# Reshaping an antibody interface against YaaA

The starting design was an antibody Fv modelled across the helices and neighbouring loops of the S4 domain-containing protein YaaA, from the Terrabacteria group. All structures and outcomes here came from computational prediction, not measurement.

Target: MDSIKISTEYITLGQFLKLADLIQSGGMSKWFLSEYEVFINGELDVRRGRKLRSGDKIEIPGFGVFTITS

Starting Fv: VH: EVQLVESGGGLVQPGGSLRLSCAASGFTLSDYTMNWVRQAPGKGLEWVGEILSEKHRSTTHYAESVKGRFTISRDDSKNSLYLQMNSLKTEDTAVYYCARDPLVTLTGGYYHDLEAPWGQGTTVTVSS VL: DIVMTQTPLSLSVTPGQPASISCKSSQSFDEDEDSNAINWVLQKPGQSPQRLIYELSNRDSGVPDRFSGSGSGTDFTLKISRVEAEDVGVYYCMQDLTLRTFGQGTKLEIK

The predicted pose of the binder on its target:
Amino acid sequence: MDSIKISTEYITLGQFLKLADLIQSGGMSKWFLSEYEVFINGELDVRRGRKLRSGDKIEIPGFGVFTITS
Amino acid sequence: EVQLVESGGGLVQPGGSLRLSCAASGFTLSDYTMNWVRQAPGKGLEWVGEILSEKHRSTTHYAESVKGRFTISRDDSKNSLYLQMNSLKTEDTAVYYCARDPLVTLTGGYYHDLEAPWGQGTTVTVSS
Amino acid sequence: DIVMTQTPLSLSVTPGQPASISCKSSQSFDEDEDSNAINWVLQKPGQSPQRLIYELSNRDSGVPDRFSGSGSGTDFTLKISRVEAEDVGVYYCMQDLTLRTFGQGTKLEIK
């Protein structure tokens, strides 16, 4: 389980993908979220603008489990 | 070739119900995110809700103004999208459009479909 | 919800002249990947809406190169370098970063 530390109140799911090294550019976030399932706190959510806050758990089958920390 | 045709609009009293249909041709509806968008007379466009592709478990999301009253569904055997509208209010009076999101892919041989078609719209009037 | 505010709401342009439509968001699109959630939709008189610009600056198929989209942060712009009679209609900006929100629309008319 990888920890992703943020210094702001939240980051978006699209920003998270870059921080977690799952994508390299903004254009890839739309593609990534169209291609893969993402579960946030157990519920499927592939919205690029979904806000992620400290304590949120992100599971992406095939890539791992991530936790947002501050 | 790619077409969306809405139907089922009409006159209904406040508190009533109506089901709109959107028949899709030229593509498999369950592969795409689909949207309902409405336009009240003389007003701008307002997003109503979406249903995601089957790959994303056909998850639905709704605008706050319709949440709890409207339900989006899909019938794959008829390649048709539906909007079930309950507890209708006069402010729901509008032309209702269905619209398809494009399918965005990266390089590597994936299908790339940039089209984002809209239907012609169907008119719902909610009045006593 | 992200509010999209358009200015002007109405625009009257002499054929051949440029036009510019502004769209401001209530939330900053701080990263390039966030800004590619900005789209422009055109509704010509008596017609259904049609997407014009997607992912901030890309023209849909068949859209002339006199249309261009740009912007960052909270400020986004649609420009028409030379307005033609066929360009009349109502232009909406739309964000799809979180759900979808349209601006109020800008009615473009020919003088």
């Amino acid at each position: 389980m990888d920890s992703i530390k943020i210094s702001t109140e939240y980051i978006t799911l699209g920003q998270f993908l870059k921080l977690a090294d799952l994508i390299q550019s903004g254009g890839m976030s739309k593609w990534f979220l169209s291609e893969y399932e993402v579960f946030i706190n157990g519920e499927l959510d592939v919205r690029r603008g979904r806000k992620l806050r400290s304590g949120d758990k992100i599971e992406i089958p095939g890539f791992g489990v991530f936790t947002i920390t501050s | 070739e790619v077409q969306l045709v809405e139907s089922g609009g009409g006159l209904v009293q406040p508190g009533g119900s109506l089901r709109l249909s959107c028949a899709a041709s030229g593509f498999t509806l369950s592969d795409y995110t689909m949207n309902w968008v409405r336009q009240a007379p003389g007003k701008g466009l307002e997003w109503v809700g979406e249903i995601l592709s089957e790959k994303h478990r056909s998850t639905t999301h709704y605008a706050e103004s319709v949440k709890g009253r409207f339900t989006i569904s899909r019938d794959d055997s008829k390649n048709s999208l539906y909007l079930q509208m309950n507890s209708l209010k006069t402010e729901d009076t509008a032309v209702y459009y269905c619209a398809r999101d494009p399918l965005v892919t990266l390089t590597g041989g994936y299908y790339h479909d940039l089209e984002a078609p809209w239907g012609q719209g169907t008119t719902v009037t909610v009045s006593s | 919800d992200i509010v999209m505010t358009q200015t002007p709401l109405s625009l009257s342009v002499t054929p051949g002249q440029p036009a510019s439509i502004s769209c401001k968001s209530s939330q900053s699109f701080d990263e390039d990947e966030d800004s590619n959630a900005i789209n422009w939709v055109l509704q010509k008189p008596g017609q259904s809406p049609q997407r014009l610009i997607y992912e901030l600056s890309n023209r849909d198929s068949g859209v002339p190169d006199r249309f261009s989209g740009s912007g960052s942060g909270t400020d986004f712009t649609l420009k028409i370098s030379r307005v033609e009679a066929e360009d009349v209609g109502v232009y909406y900006c739309m964000q799809d970063l979180t759900l979808r929100t349209f601006g109020q629309g800008t009615k473009l008319e020919i003088k």

Numbering is sequential along each chain, and binder residues carry VH or VL. In CDR-H2, VH K55 and VH R57 paired with target E35 and E37, while VH H56 hydrogen-bonded to target backbone. VH L106 lay against target W31. The light chain faced a basic patch, with VL E55 pairing with target K30 and VL D96 with both K30 and R48. Each round began from the baseline, the best design up to that point.

## CDR-L3 and the surrounding loops

Round 1, VH Y111F + VL L97F, gave a predicted gain and became the baseline. VL F97 kept leucine's contacts with target R48 and G49 and also reached T12, plausibly because the ring covers more surface. Neither residue at VH 111 made steady contact, although CDR-L1 gained hydrogen bonds to target Q15 and G27.

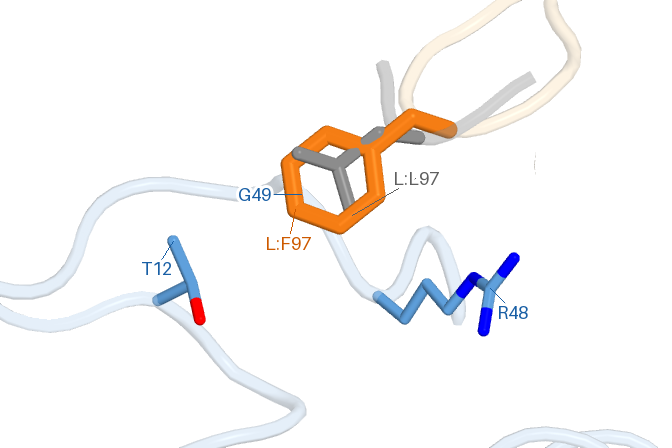
VL L97F beside target T12, R48 and G49, with the old side chain gray, the new one orange and target residues blue. Throughout, dashed lines are the polar contacts of just the one model drawn; the description keeps to bonds found in a majority of the models.

Round 2, VH L52V + VH L106Y + VL N36M, ranked far lower. Previously, VH L106 had rested on target W31 and VL N36 had hydrogen-bonded to R48. The variant could not be placed reliably, so its contacts offered no explanation.

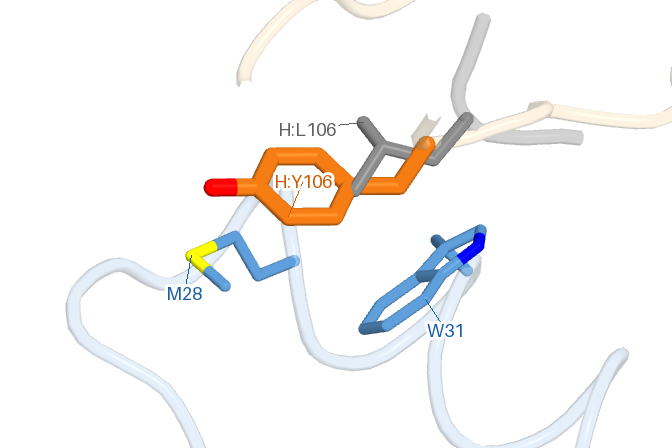
VH L106Y with target M28 and W31.

With VH L52W + VL E55Y in round 3, the modelled interface deteriorated. Tryptophan spread over target L44 through R47, a stretch leucine had only grazed. Tyrosine still touched target K30 but could not form glutamate's salt bridge, and CDR-L1 lost its recently gained hydrogen bonds. The extra packing may not have repaid those polar losses.

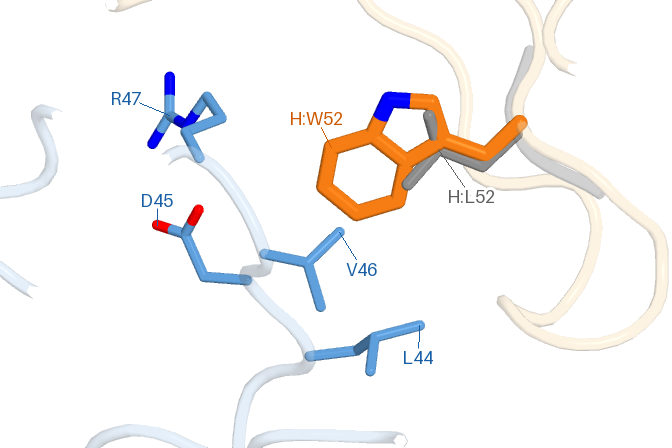
VH L52W with target L44, D45, V46 and R47.

Round 4, VL E33N + VL S35D + VL T98D, ranked higher, and all three changes were kept. VL D98 traded threonine's packing on target G49 for a salt bridge to R47, a plausible benefit of offering acid to this basic loop. VL N33 stayed against target G26 but lost the hydrogen bond to G27, while VL 35 had no steady partner before or after.

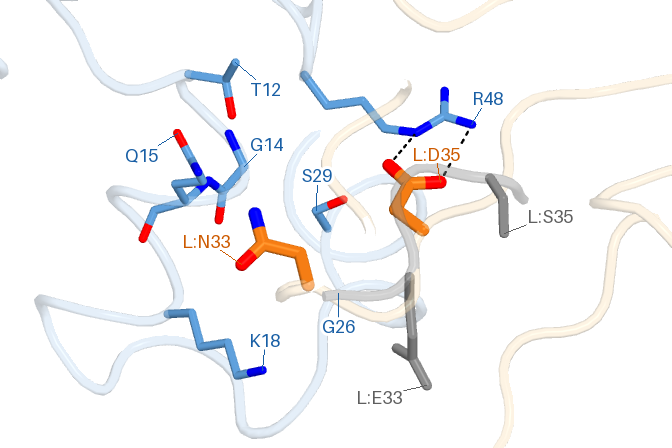
VL E33N + VL S35D, with the old binder overlaid on the new pose, near target Q15, K18, G26, S29 and R48.

In round 5, VH L52R + VH L106S + VL F97W produced a large predicted loss. Arginine still met target V46, and tryptophan preserved phenylalanine's contacts. Serine, however, no longer reached target W31, making lost hydrophobic packing the likeliest cause.

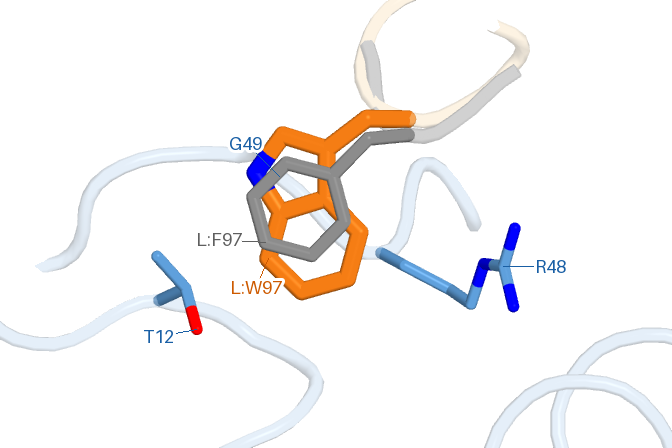
VL F97W with target T12, R48 and G49.

Round 6 tried VL N36P + VL F97Y and ranked far lower. Tyrosine retained the ring's packing and added a hydrogen bond to target T12, while proline brushed G27 where asparagine had lacked a steady partner. These contacts did not explain the loss, though proline may have strained CDR-L1.

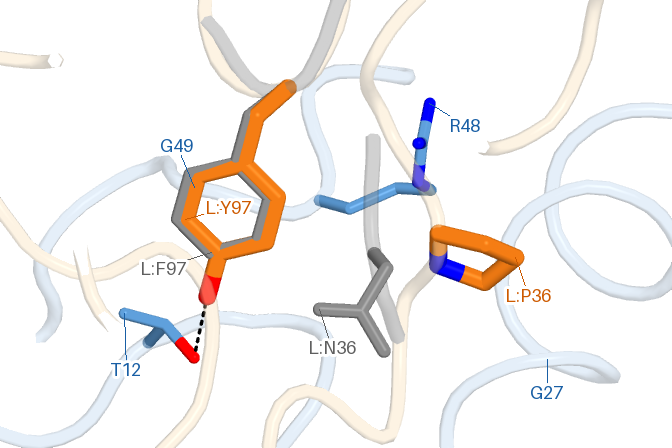
VL F97Y + VL N36P with target T12, G27, R48 and G49.

## CDR-H2 and the charged contacts

VH H56K + VH L106F, in round 7, was predicted to be strongly damaging. Lysine kept histidine's hydrogen bonds to the backbone of target L33 and Y36 but left L44, and phenylalanine still lay on W31. With so much preserved, the cause was unclear; side-chain shape may have mattered at either site.

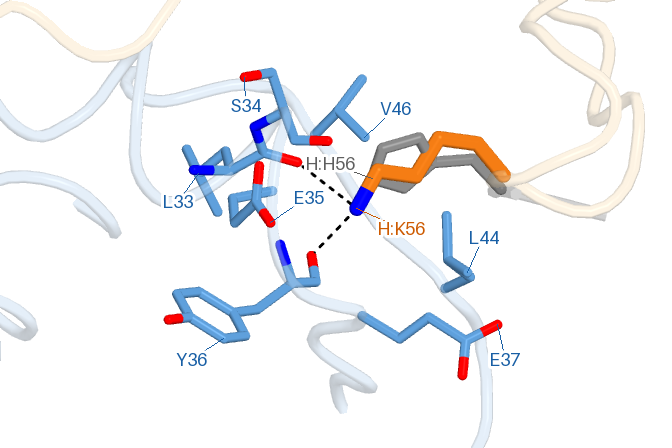
VH H56K with target L33 through E37, L44 and V46.

The modelled interface deteriorated sharply in round 8, with VH L52V + VL D96P. Proline erased aspartate's salt bridges to target K30 and R48 and the backbone hydrogen bond to R48. That seemed the larger cost, although the shorter valine also lost touch with target V46.

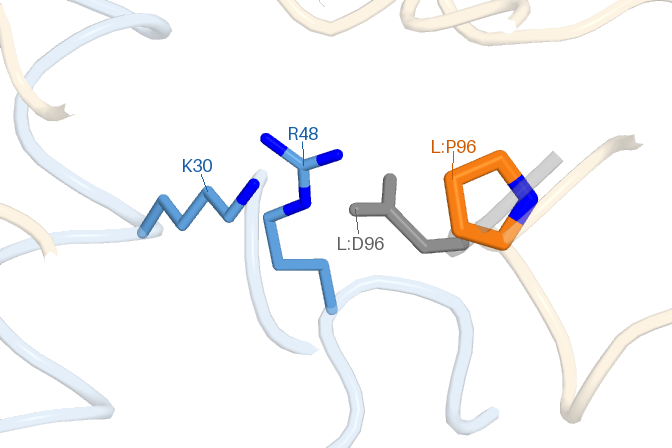
VL D96P with target K30 and R48.

Round 9, VH R57F + VL D98E, brought a large predicted loss. Phenylalanine replaced arginine's salt bridge to target E37 with packing on E37 and F39, and stayed against L44. Glutamate kept the bridge to target R47, so any harm from its extra length was not evident in the contacts.

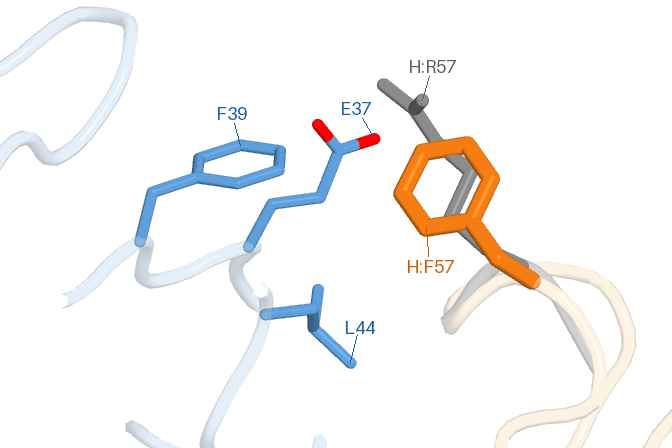
VH R57F with target E37, F39 and L44.

Round 10 combined VH R57S + VL D30L + VL N33D and ranked lower. Serine gave up the bridge to target E37 and the packing on L44, leucine lost a hydrogen bond to T12, and aspartate left G26. New contacts from VL D34 apparently did not make up for these scattered losses.

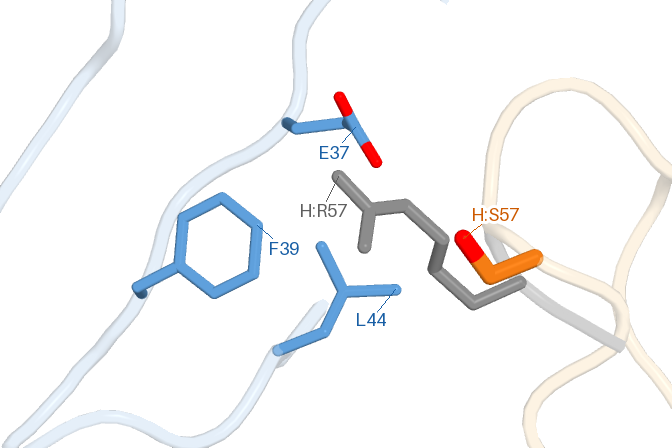
VH R57S with target E37, F39 and L44.

In round 11, VH R57F + VH D113E ranked about level, leaving the baseline in place. Phenylalanine behaved as in round 9, while glutamate formed a salt bridge to target K30 that the shorter aspartate had not. Either this bridge offset a cost of VH R57F, or VL D98E had driven the earlier loss, or both.

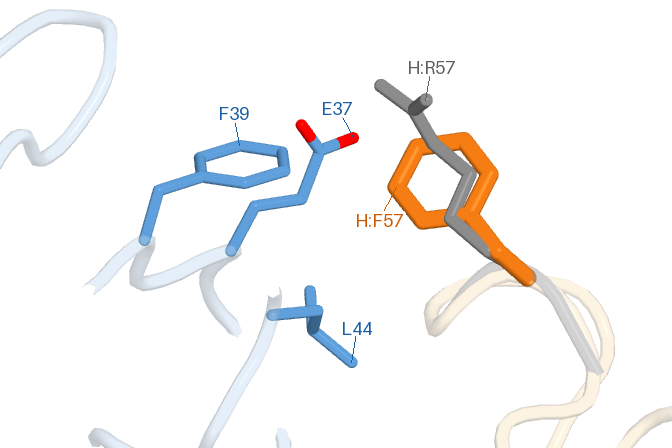
VH R57F beside target E37, F39 and L44.

VH R57I + VL D35A, in round 12, was predicted to be tolerated, with no real gain, and was not kept. Isoleucine held on to target L44 without bridging to E37, and VL 35 remained unengaged. VL D96 also lost its bridge to target R48, so neither bridge seemed indispensable here.

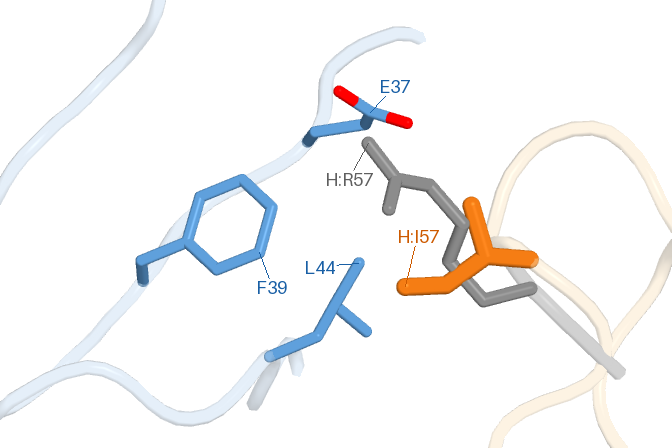
VH R57I with target E37, F39 and L44.

## Around target K30 and R48

Round 13 restored two starting residues through VL D35S + VL F97L and ranked lower. Leucine lost the ring's contact with target T12, whereas neither residue at VL 35 had a steady partner. This echoed round 1 in favouring phenylalanine, though neither round isolated it.

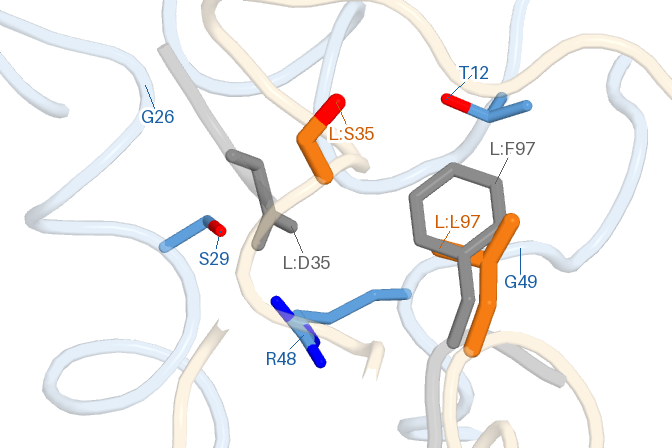
VL F97L + VL D35S with target T12, G26, S29, R48 and G49.

Round 14, VH Y110E + VH D113E, was predicted to be advantageous and became the baseline. Unlike aspartate, VH E113 packed against target K30 and paired with its charge, this time with VH R57 retained. VH 110 made no steady contact either way, but added negative charge may have suited the basic patch. The gain came despite framework VL R51 sitting near the similarly charged target K30.

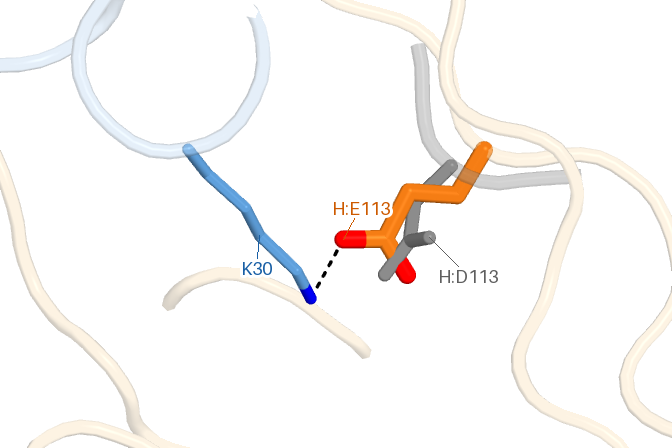
VH D113E with target K30.

For VL D35W + VL A37Y, round 15 returned a large predicted loss. In the new baseline, VL D35 had settled against target G26 and G27, hydrogen-bonding to S29 and pairing with R48. Tryptophan lost all of this. Tyrosine packed against target K30 and R48, where alanine had only skimmed R48, and its bulk may explain why VL E55 lost its own bridge to R48.

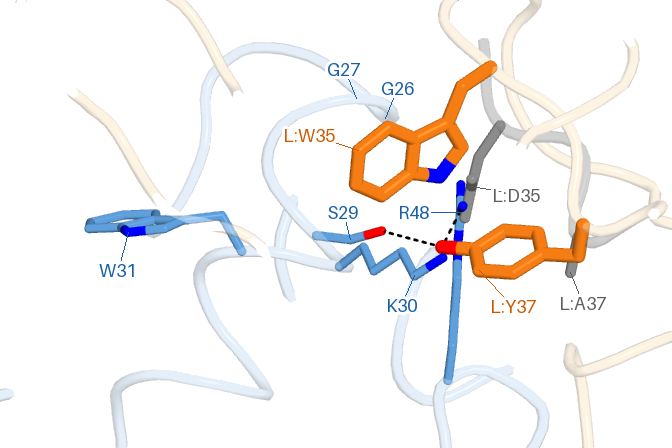
VL D35W + VL A37Y with target G26, G27, S29, K30, W31 and R48.

Round 16, VH T59M + VL D96W, ranked far lower. Methionine made fuller contact with target L44 than threonine had, while tryptophan lay against K30 and R48 without aspartate's salt bridges. As in round 8, removing the acid between these positive side chains was the probable cost.

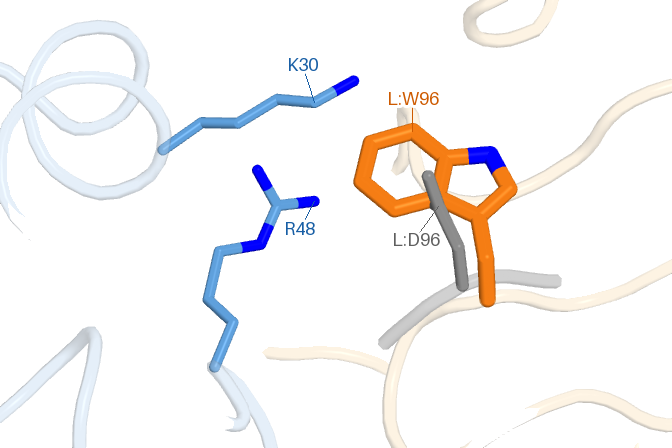
VL D96W with target K30 and R48.

## The interface as a whole

The best design came from round 14 and carried VH Y110E + VH Y111F + VH D113E + VL E33N + VL S35D + VL L97F + VL T98D. It ranked far higher than the start, with a confidently predicted interface.

Final Fv: VH: EVQLVESGGGLVQPGGSLRLSCAASGFTLSDYTMNWVRQAPGKGLEWVGEILSEKHRSTTHYAESVKGRFTISRDDSKNSLYLQMNSLKTEDTAVYYCARDPLVTLTGGEFHELEAPWGQGTTVTVSS VL: DIVMTQTPLSLSVTPGQPASISCKSSQSFDEDNDDNAINWVLQKPGQSPQRLIYELSNRDSGVPDRFSGSGSGTDFTLKISRVEAEDVGVYYCMQDFDLRTFGQGTKLEIK

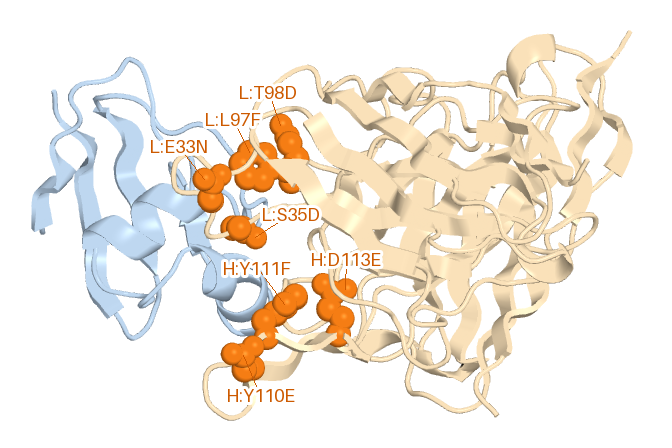
The final complex, with the target pale blue, the binder pale orange and side chains that differ from the start as orange spheres.

The predictions favoured acids around the target's basic patch: VL D96 and VL E55 at K30 and R48, VH E113 at K30, VL D35 at R48 and VL D98 at R47. Hydrophobic packing complemented them, with VL F97 on target T12, R48 and G49, and VH V104, VH L106 and VH F111 on W31. In CDR-H2, the favoured design kept VH H56 on target backbone and positive residues opposite E35 and E37, although hydrophobic replacements for VH R57 were tolerated in some combinations.

The predictions argued against exchanging the central acids for aromatics, introducing proline at VL 36 or VL 96, or replacing VH L52, VH H56 or VH L106. Because every change came with others, these preferences remain inferences. Overall, well-placed charge and closely fitting side chains were favoured over simply adding bulk.